# Editing a nanobody against a DUF4242 domain-containing protein

The target was a DUF4242 domain-containing protein from Hymenobacteraceae, possibly one domain of it. Its site consisted mainly of strands and loops, with aromatic, aliphatic and charged side chains.

Target sequence: MKDMQVKEFVELPLVEQIKQVQDNGRYLHSRLKGWCHISLYAMGSFYAEVWLLEHCGSIALVRTFTSQKQLDPYLQTSCLENLLQQLKP

Starting nanobody (VHH): QVQLVESGGGLVQPGGSLRLSCAASGFTFSEAALTWVRQAPGKGPEWIADIFYDGSTIRDDSTKGRFTISRDNAKNTLYLQMTSLKPEDTALYYCTALGYSEDDDDEPSPYRGPGTQVTVSS

The predicted pose of the binder on its target:
Amino acid sequence: MKDMQVKEFVELPLVEQIKQVQDNGRYLHSRLKGWCHISLYAMGSFYAEVWLLEHCGSIALVRTFTSQKQLDPYLQTSCLENLLQQLKP
Amino acid sequence: QVQLVESGGGLVQPGGSLRLSCAASGFTFSEAALTWVRQAPGKGPEWIADIFYDGSTIRDDSTKGRFTISRDNAKNTLYLQMTSLKPEDTALYYCTALGYSEDDDDEPSPYRGPGTQVTVSS
Repeated sequence: MKDMQVKEFVELPLVEQIKQVQDNGRYLHSRLKGWCHISLYAMGSFYAEVWLLEHCGSIALVRTFTSQKQLDPYLQTSCLENLLQQLKP
Repeated sequence: QVQLVESGGGLVQPGGSLRLSCAASGFTFSEAALTWVRQAPGKGPEWIADIFYDGSTIRDDSTKGRFTISRDNAKNTLYLQMTSLKPEDTALYYCTALGYSEDDDDEPSPYRGPGTQVTVSS
């Protein structure tokens, strides 16, 4: 897997950011916030969230972070249950 | 503090036109995904149109091209131009935003305004 640095990634246009996530990202977990479905990916040296509007299926933005404390929303009990469901065969 | 305030609603006859405005503050408007939603009494919310940071738009087919979403980043204002209005367009219209608060740019948040009433009646 090619490890792009977050500094390079954030300079890309959105369509190229999505391609990088599709090609090189490792899916970890999803969560909901309001009317958004948020998918988390490991990108090697950083994490990427893809924020999708549920009503139309379009991606509204991509958010990046490097701090593990930003993983807290994915470690709540309800997120853990969703993760376990996604790991079932 | 984030604010979204809609205006421009009111009573209009069938076939008429209205332009709704959504004045925004407290978040990075130019980078936000913005939407118009309507809700008639006793019905669920209906998403009308989206406009993204790059100006691209998605419209719901049910309005058949009668409604046009636009944004003015210099004025922090979102618009909905409505034409050929019908009684079935009667609803509370409100805007939403997905964006970063000026006070906290670590995570974006969804915001919504209180809405402006549109009533289409003879």

Numbering is sequential along each chain and follows no antibody scheme. All structures and outcomes were computed rather than measured, so read each binding effect as a prediction. Each trial edited the baseline, meaning the best design so far, and only improvements were carried forward.

## Trial 1: p.Asp50Trp

For the p.Asp50Trp variant, predicted binding deteriorated sharply. In the binder's CDR2, Asp50 had hydrogen-bonded to and rested against target His55. Tryptophan gave no reliable pose, perhaps because its bulky ring could not replace that compact polar contact.

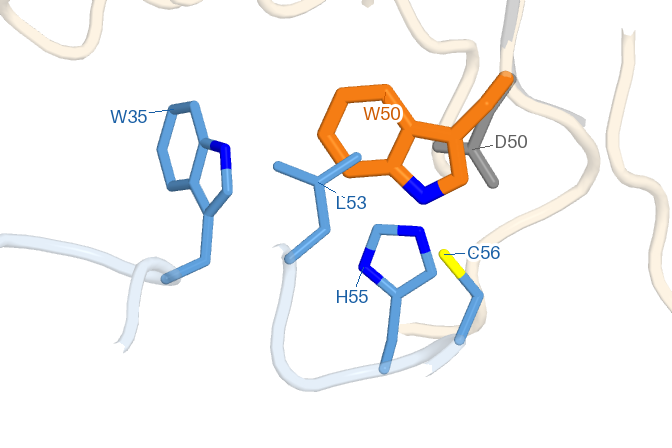
The p.Asp50Trp variant is laid onto the earlier pose, with the old side chain gray, the new one orange, and target Trp35, Leu53, His55 and Cys56 blue. Only one of the repeated predictions is pictured each time, with dashes for its possible hydrogen bonds; the discussion ignores those that don't recur across predictions.

## Trial 2: p.Leu98Glu

The prediction for p.Leu98Glu was strongly unfavorable. Leu98 in CDR3 had nestled against target Cys36, Trp51 and Leu61, whereas the variant could not be placed confidently. Burying a charge in that hydrophobic patch was probably costly.

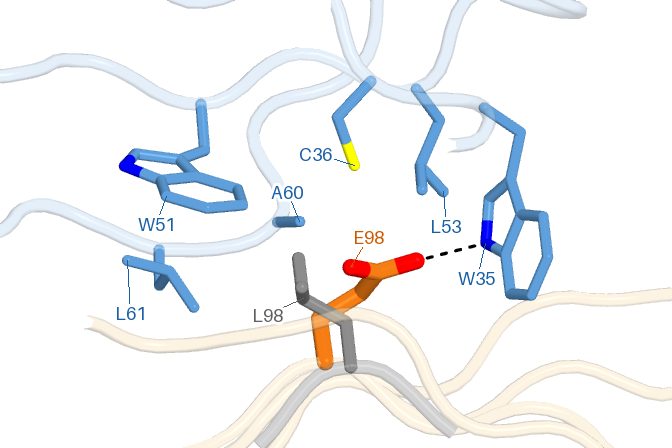
Edit p.Leu98Glu is shown with target Cys36, Trp51 and Leu61.

## Trial 3: p.Phe52Met

The modelled interaction of the p.Phe52Met variant kept roughly the baseline's strength. Phe52 in CDR2 had touched target Leu53, Ser58 and Ala60, while methionine reached only Leu53. Hydrophobic contact with that leucine may have been enough. Phenylalanine stayed.

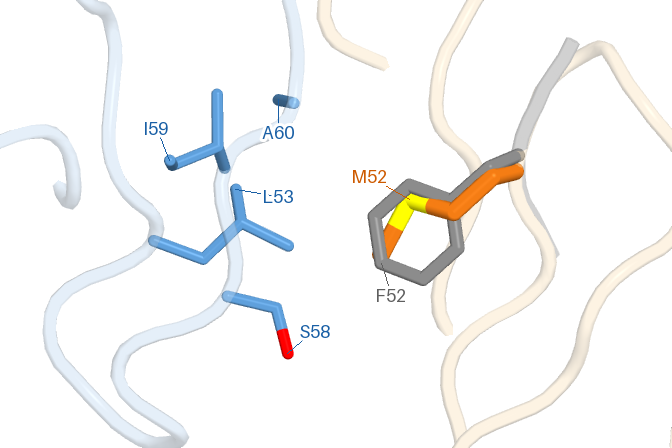
Edit p.Phe52Met is shown with target Leu53, Ser58 and Ala60.

## Trial 4: p.Leu98Asn

For the binder carrying p.Leu98Asn, predicted association was heavily disfavored relative to the baseline. No dependable pose emerged. Since asparagine is neutral, charge alone could not explain both results here, and the likelier common cause was losing leucine's nonpolar fit against target Cys36, Trp51 and Leu61.

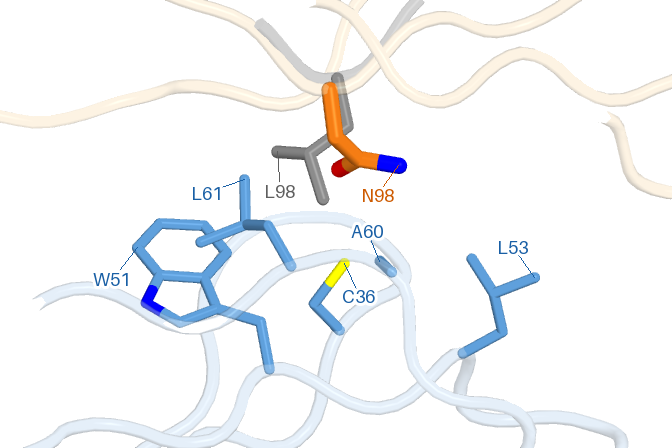
Edit p.Leu98Asn appears beside target Cys36, Trp51 and Leu61.

## Trial 5: p.Pro110Leu

Placed in the baseline, p.Pro110Leu seemed highly favorable to predicted binding, and it was carried forward. Leucine kept this CDR3 position's contacts with target Lys33 and Trp35 and added Gly34. However, binder Glu107 lost its salt bridge to target Arg63, and binder Pro108 and Ser109 lost hydrogen bonds to target Lys33. The loop may have settled differently, but the contacts alone did not explain so large a gain.

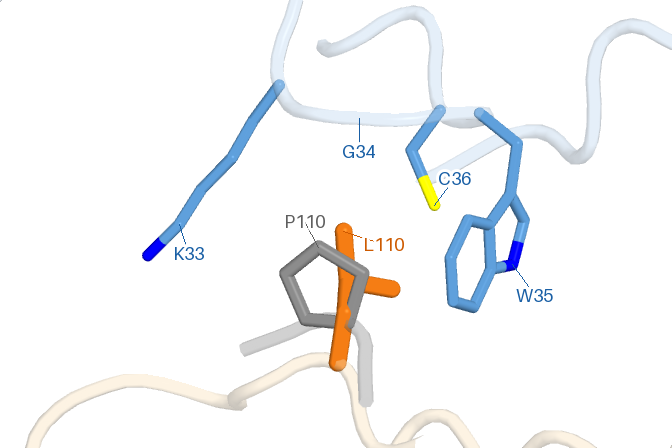
Edit p.Pro110Leu is shown with target Lys33, Gly34 and Trp35.

## Trial 6: p.Leu110Asp

For the p.Leu110Asp variant, binding was predicted to deteriorate from the new baseline. Aspartate touched target Trp35 and hydrogen-bonded to its backbone, but gave up Lys33 and Gly34. Additional hydrogen bonds, from binder Trp47 to target His55 and from the binder's Pro108 backbone to target Lys33, apparently did not repay the lost packing.

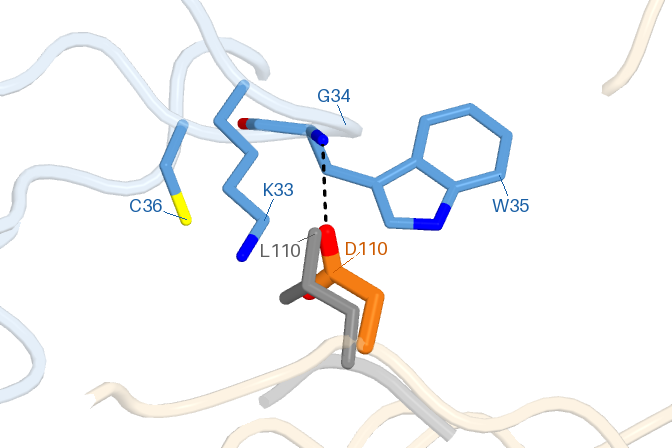
Edit p.Leu110Asp appears beside target Lys33, Gly34 and Trp35.

## Trial 7: p.Leu110Val

The computed effect of p.Leu110Val was unfavorable. Valine retained only target Trp35, although framework Trp47 gained a hydrogen bond to target His55. Being hydrophobic was evidently not sufficient here, and shape probably mattered too.

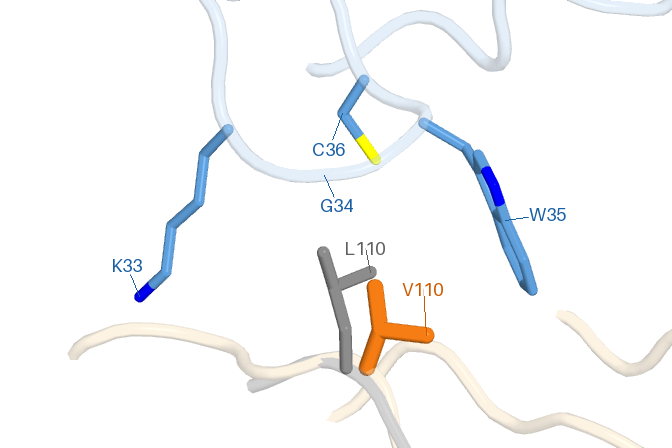
Edit p.Leu110Val is shown with target Lys33, Gly34 and Trp35.

## Trial 8: p.Glu107Trp

The modelled interaction of the p.Glu107Trp variant lost strength against the baseline. Glu107 in CDR3 had formed salt bridges with target Arg31 and Lys33 while leaning on Trp51 and Arg63. Tryptophan lay against target Arg63, Gln70 and Pro73, and binder Leu110 picked up target Cys36. The new packing seemed a poor exchange for charge pairing.

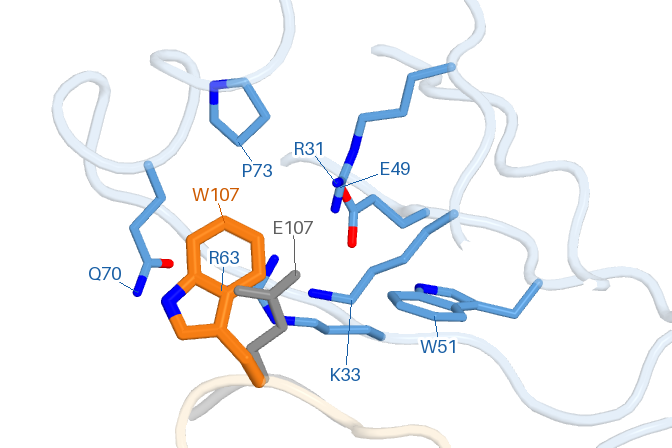
Edit p.Glu107Trp appears among target Arg31, Lys33, Arg63, Gln70 and Pro73.

## Trial 9: p.Asp50Lys

With p.Asp50Lys, predicted association was strongly disfavored relative to the baseline. The variant had no trustworthy pose. Lysine is long and positive and cannot accept a hydrogen bond, so, like tryptophan, it probably made a poor substitute for aspartate beside target His55.

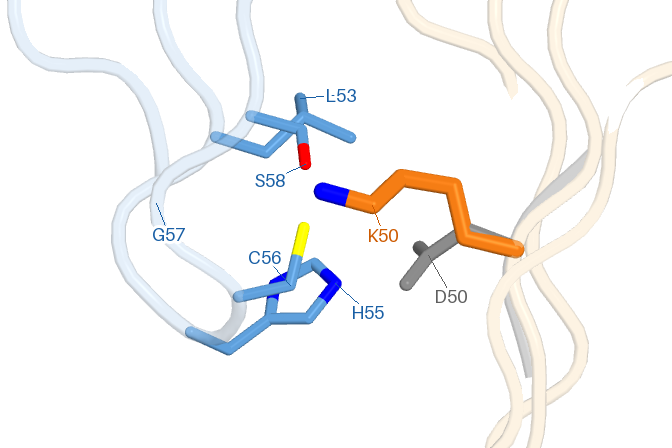
The p.Asp50Lys variant is laid onto the earlier pose near target Leu53, His55 and Cys56.

## Trial 10: p.Thr35Tyr

In the baseline, p.Thr35Tyr appeared very unfavorable to predicted binding. The binder's Thr35, in CDR1, had only grazed target Leu53 and His55, yet tyrosine left the pose uncertain. There may have been too little room for a ring: a lightly contacting residue does not necessarily border empty space.

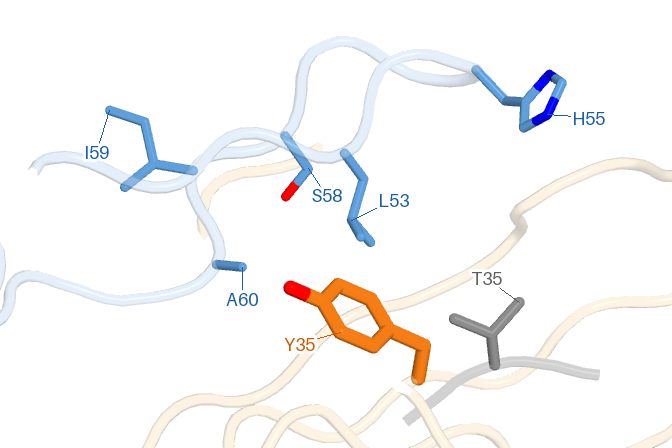
Edit p.Thr35Tyr is shown with target Leu53 and His55.

## Trial 11: p.Pro108Leu

For the p.Pro108Leu variant, computed binding weakened. Leucine met the same target residues as this CDR3 proline: Trp51, Leu61 and Arg63. Elsewhere, binder Leu98 lost target Cys36, binder Asp106 lost its backbone hydrogen bond to target Arg63, and binder Glu107 lost its salt bridge to target Arg31. Proline's rigid ring may have kept those residues aligned.

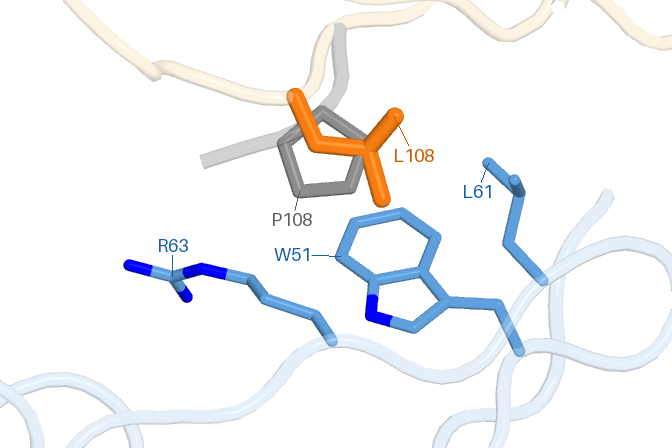
Edit p.Pro108Leu appears beside target Trp51, Leu61 and Arg63.

## Trial 12: p.Pro108Tyr

The prediction for p.Pro108Tyr was severely unfavorable. No convincing pose remained to inspect. Tyrosine plausibly both removed proline's backbone restraint and crowded target Trp51, Leu61 and Arg63, which would account for its faring worse than leucine.

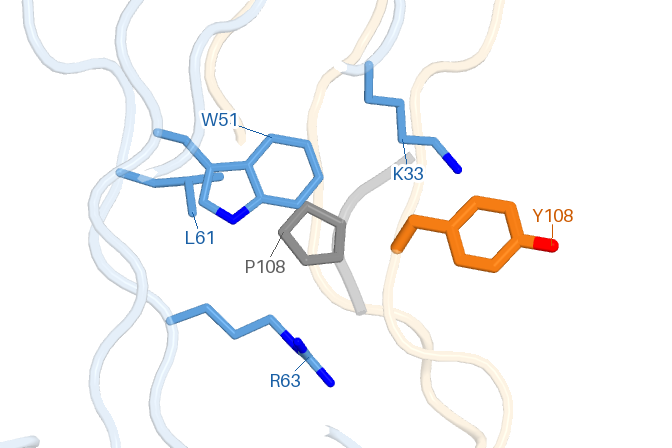
Edit p.Pro108Tyr is shown with target Lys33, Trp51, Leu61 and Arg63.

## Trial 13: p.Leu110Ile

The p.Leu110Ile variant's predicted interaction was about as strong as the baseline's. Isoleucine held on to target Lys33 and Trp35 and exchanged Gly34 for Cys36, consistent with similarly sized hydrophobic residues doing similar work. Leucine stayed.

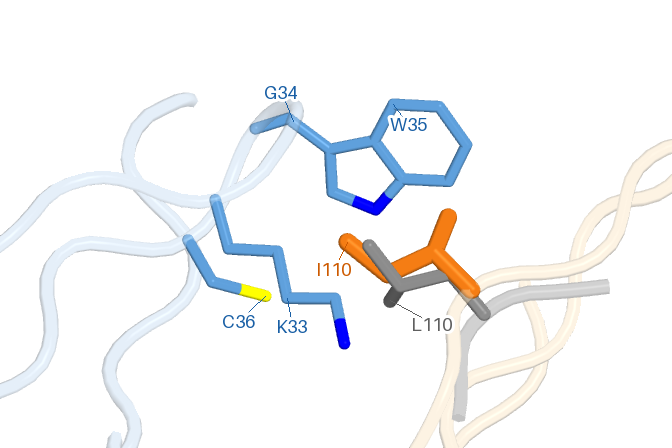
Edit p.Leu110Ile appears beside target Lys33, Gly34, Trp35 and Cys36.

## Trial 14: p.Ser109Gly

For the binder carrying p.Ser109Gly, predicted association was favored over the baseline, and the edit was kept. Neither residue at this CDR3 position made a persistent target contact, and binder Leu110 lost touch with target Gly34, so contacts did not explain the gain. Glycine may have allowed a backbone turn that was awkward for serine.

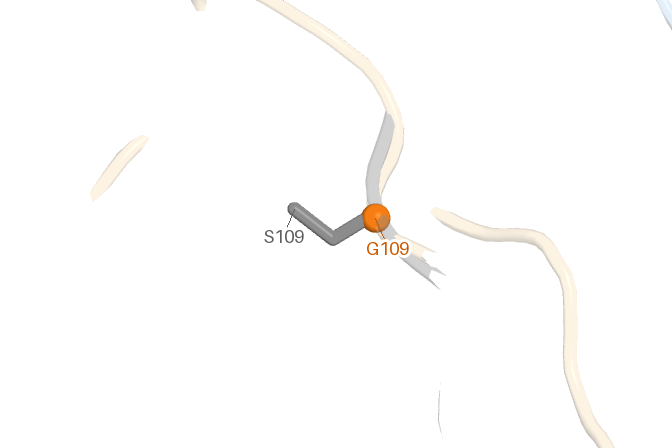
Edit p.Ser109Gly is shown with no target residue close enough to draw.

## Trial 15: p.Leu110Ser

Added to this baseline, p.Leu110Ser looked highly unfavorable to computed binding. Leucine had by then been lying against target Lys33, Trp35 and Cys36, whereas serine made no lasting contact. It was probably too small and polar to cover that surface.

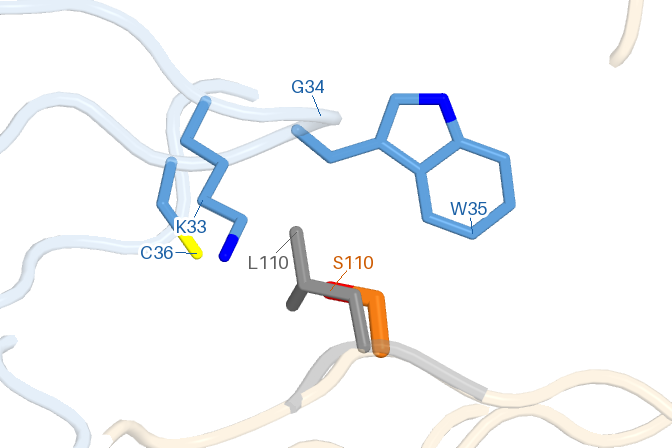
Edit p.Leu110Ser is shown with target Lys33, Trp35 and Cys36.

## Trial 16: p.Tyr53Ser

For the p.Tyr53Ser variant, predicted binding persisted essentially unchanged. The binder's Tyr53, in CDR2, had touched target Leu14 and hydrogen-bonded to its backbone. Serine did neither, suggesting that those contacts contributed little overall. Tyrosine was retained.

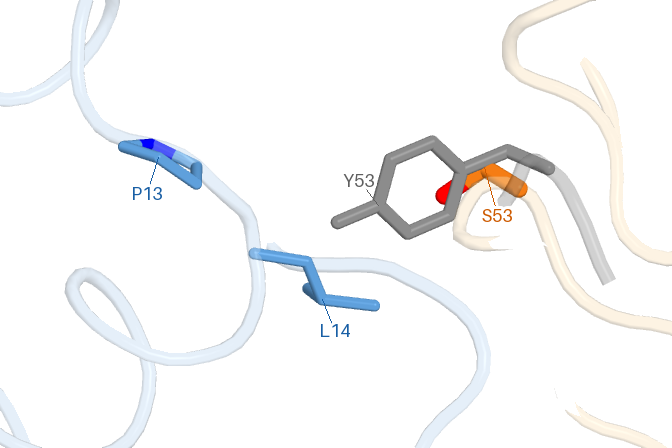
Edit p.Tyr53Ser appears beside target Pro13 and Leu14.

## Trial 17: p.Asp106Ala

The edit p.Asp106Ala had no appreciable predicted effect and was not adopted. This CDR3 position hydrogen-bonded to target Arg63 through its backbone, which alanine also did, so the acidic side chain seemed dispensable. Binder Glu107 regained its salt bridge to target Arg63 without evident net benefit.

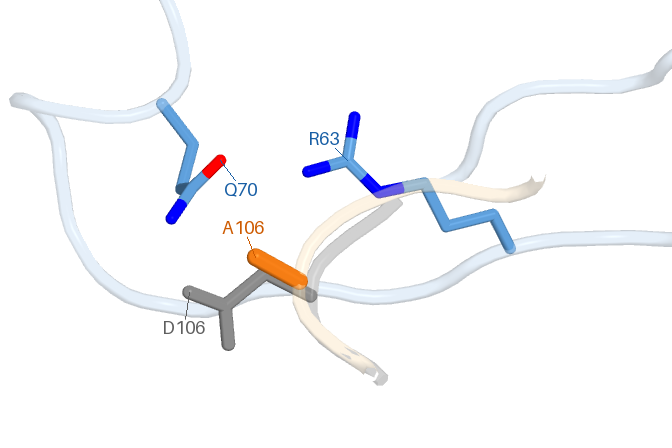
Edit p.Asp106Ala is shown with target Arg63 and Gln70.

## Trial 18: p.Leu110Pro

The modelled interaction of the p.Leu110Pro variant gained strength over the baseline, and this reversion was kept. Like leucine, proline touched target Lys33, Trp35 and Cys36. Binder Ala33 gained target Ala60, binder Leu98 traded target Leu61 for Leu53 and Ala60, and binder Asp106 lost its backbone bond to target Arg63. Proline had fared far worse than leucine next to the binder's Ser109, so Gly109 probably let the loop accommodate it differently.

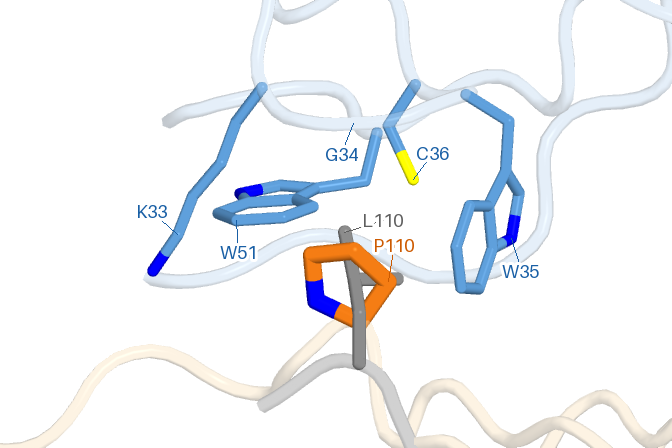
Edit p.Leu110Pro appears beside target Lys33, Trp35 and Cys36.

## The final design and what the target wants

Best design overall: QVQLVESGGGLVQPGGSLRLSCAASGFTFSEAALTWVRQAPGKGPEWIADIFYDGSTIRDDSTKGRFTISRDNAKNTLYLQMTSLKPEDTALYYCTALGYSEDDDDEPGPYRGPGTQVTVSS

Only p.Ser109Gly separated it from the start, yet its predicted binding was far better and its interface was confidently modelled. In this complex, the binder's Gly109 backbone hydrogen-bonded to target Lys33. Binder Tyr100 contacted target Leu61 and Val62, and the binder's Asp105 backbone bonded to target Arg63 and Gln70.

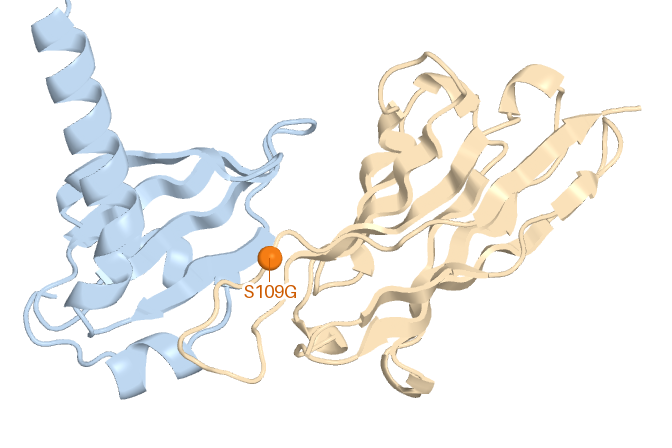
The final complex is shown with the target pale blue, the binder pale orange and the p.Ser109Gly site as orange spheres.

The predictions favored an interface carried largely by CDR3. They preferred hydrophobic Leu98 on the patch around target Trp51, acidic Glu107 facing target Arg31 and Lys33, and compact, rigid Pro108. Binder position 110 did best with a nonpolar side chain reaching both target Lys33 and Trp35: leucine or isoleucine after Ser109, and proline after Gly109. In CDR2, the predictions favored small, acidic Asp50 against target His55, while binder positions 52, 53 and 106 each tolerated the one replacement tried.

On the binder, the predictions argued against polar residues at 98 or 110, valine at 110, larger residues at 35, 50 or 108, and trading the charge at 107 for aromatic bulk. They also suggested retesting a loop position once its neighbor has changed, since the preferred residue can change with it.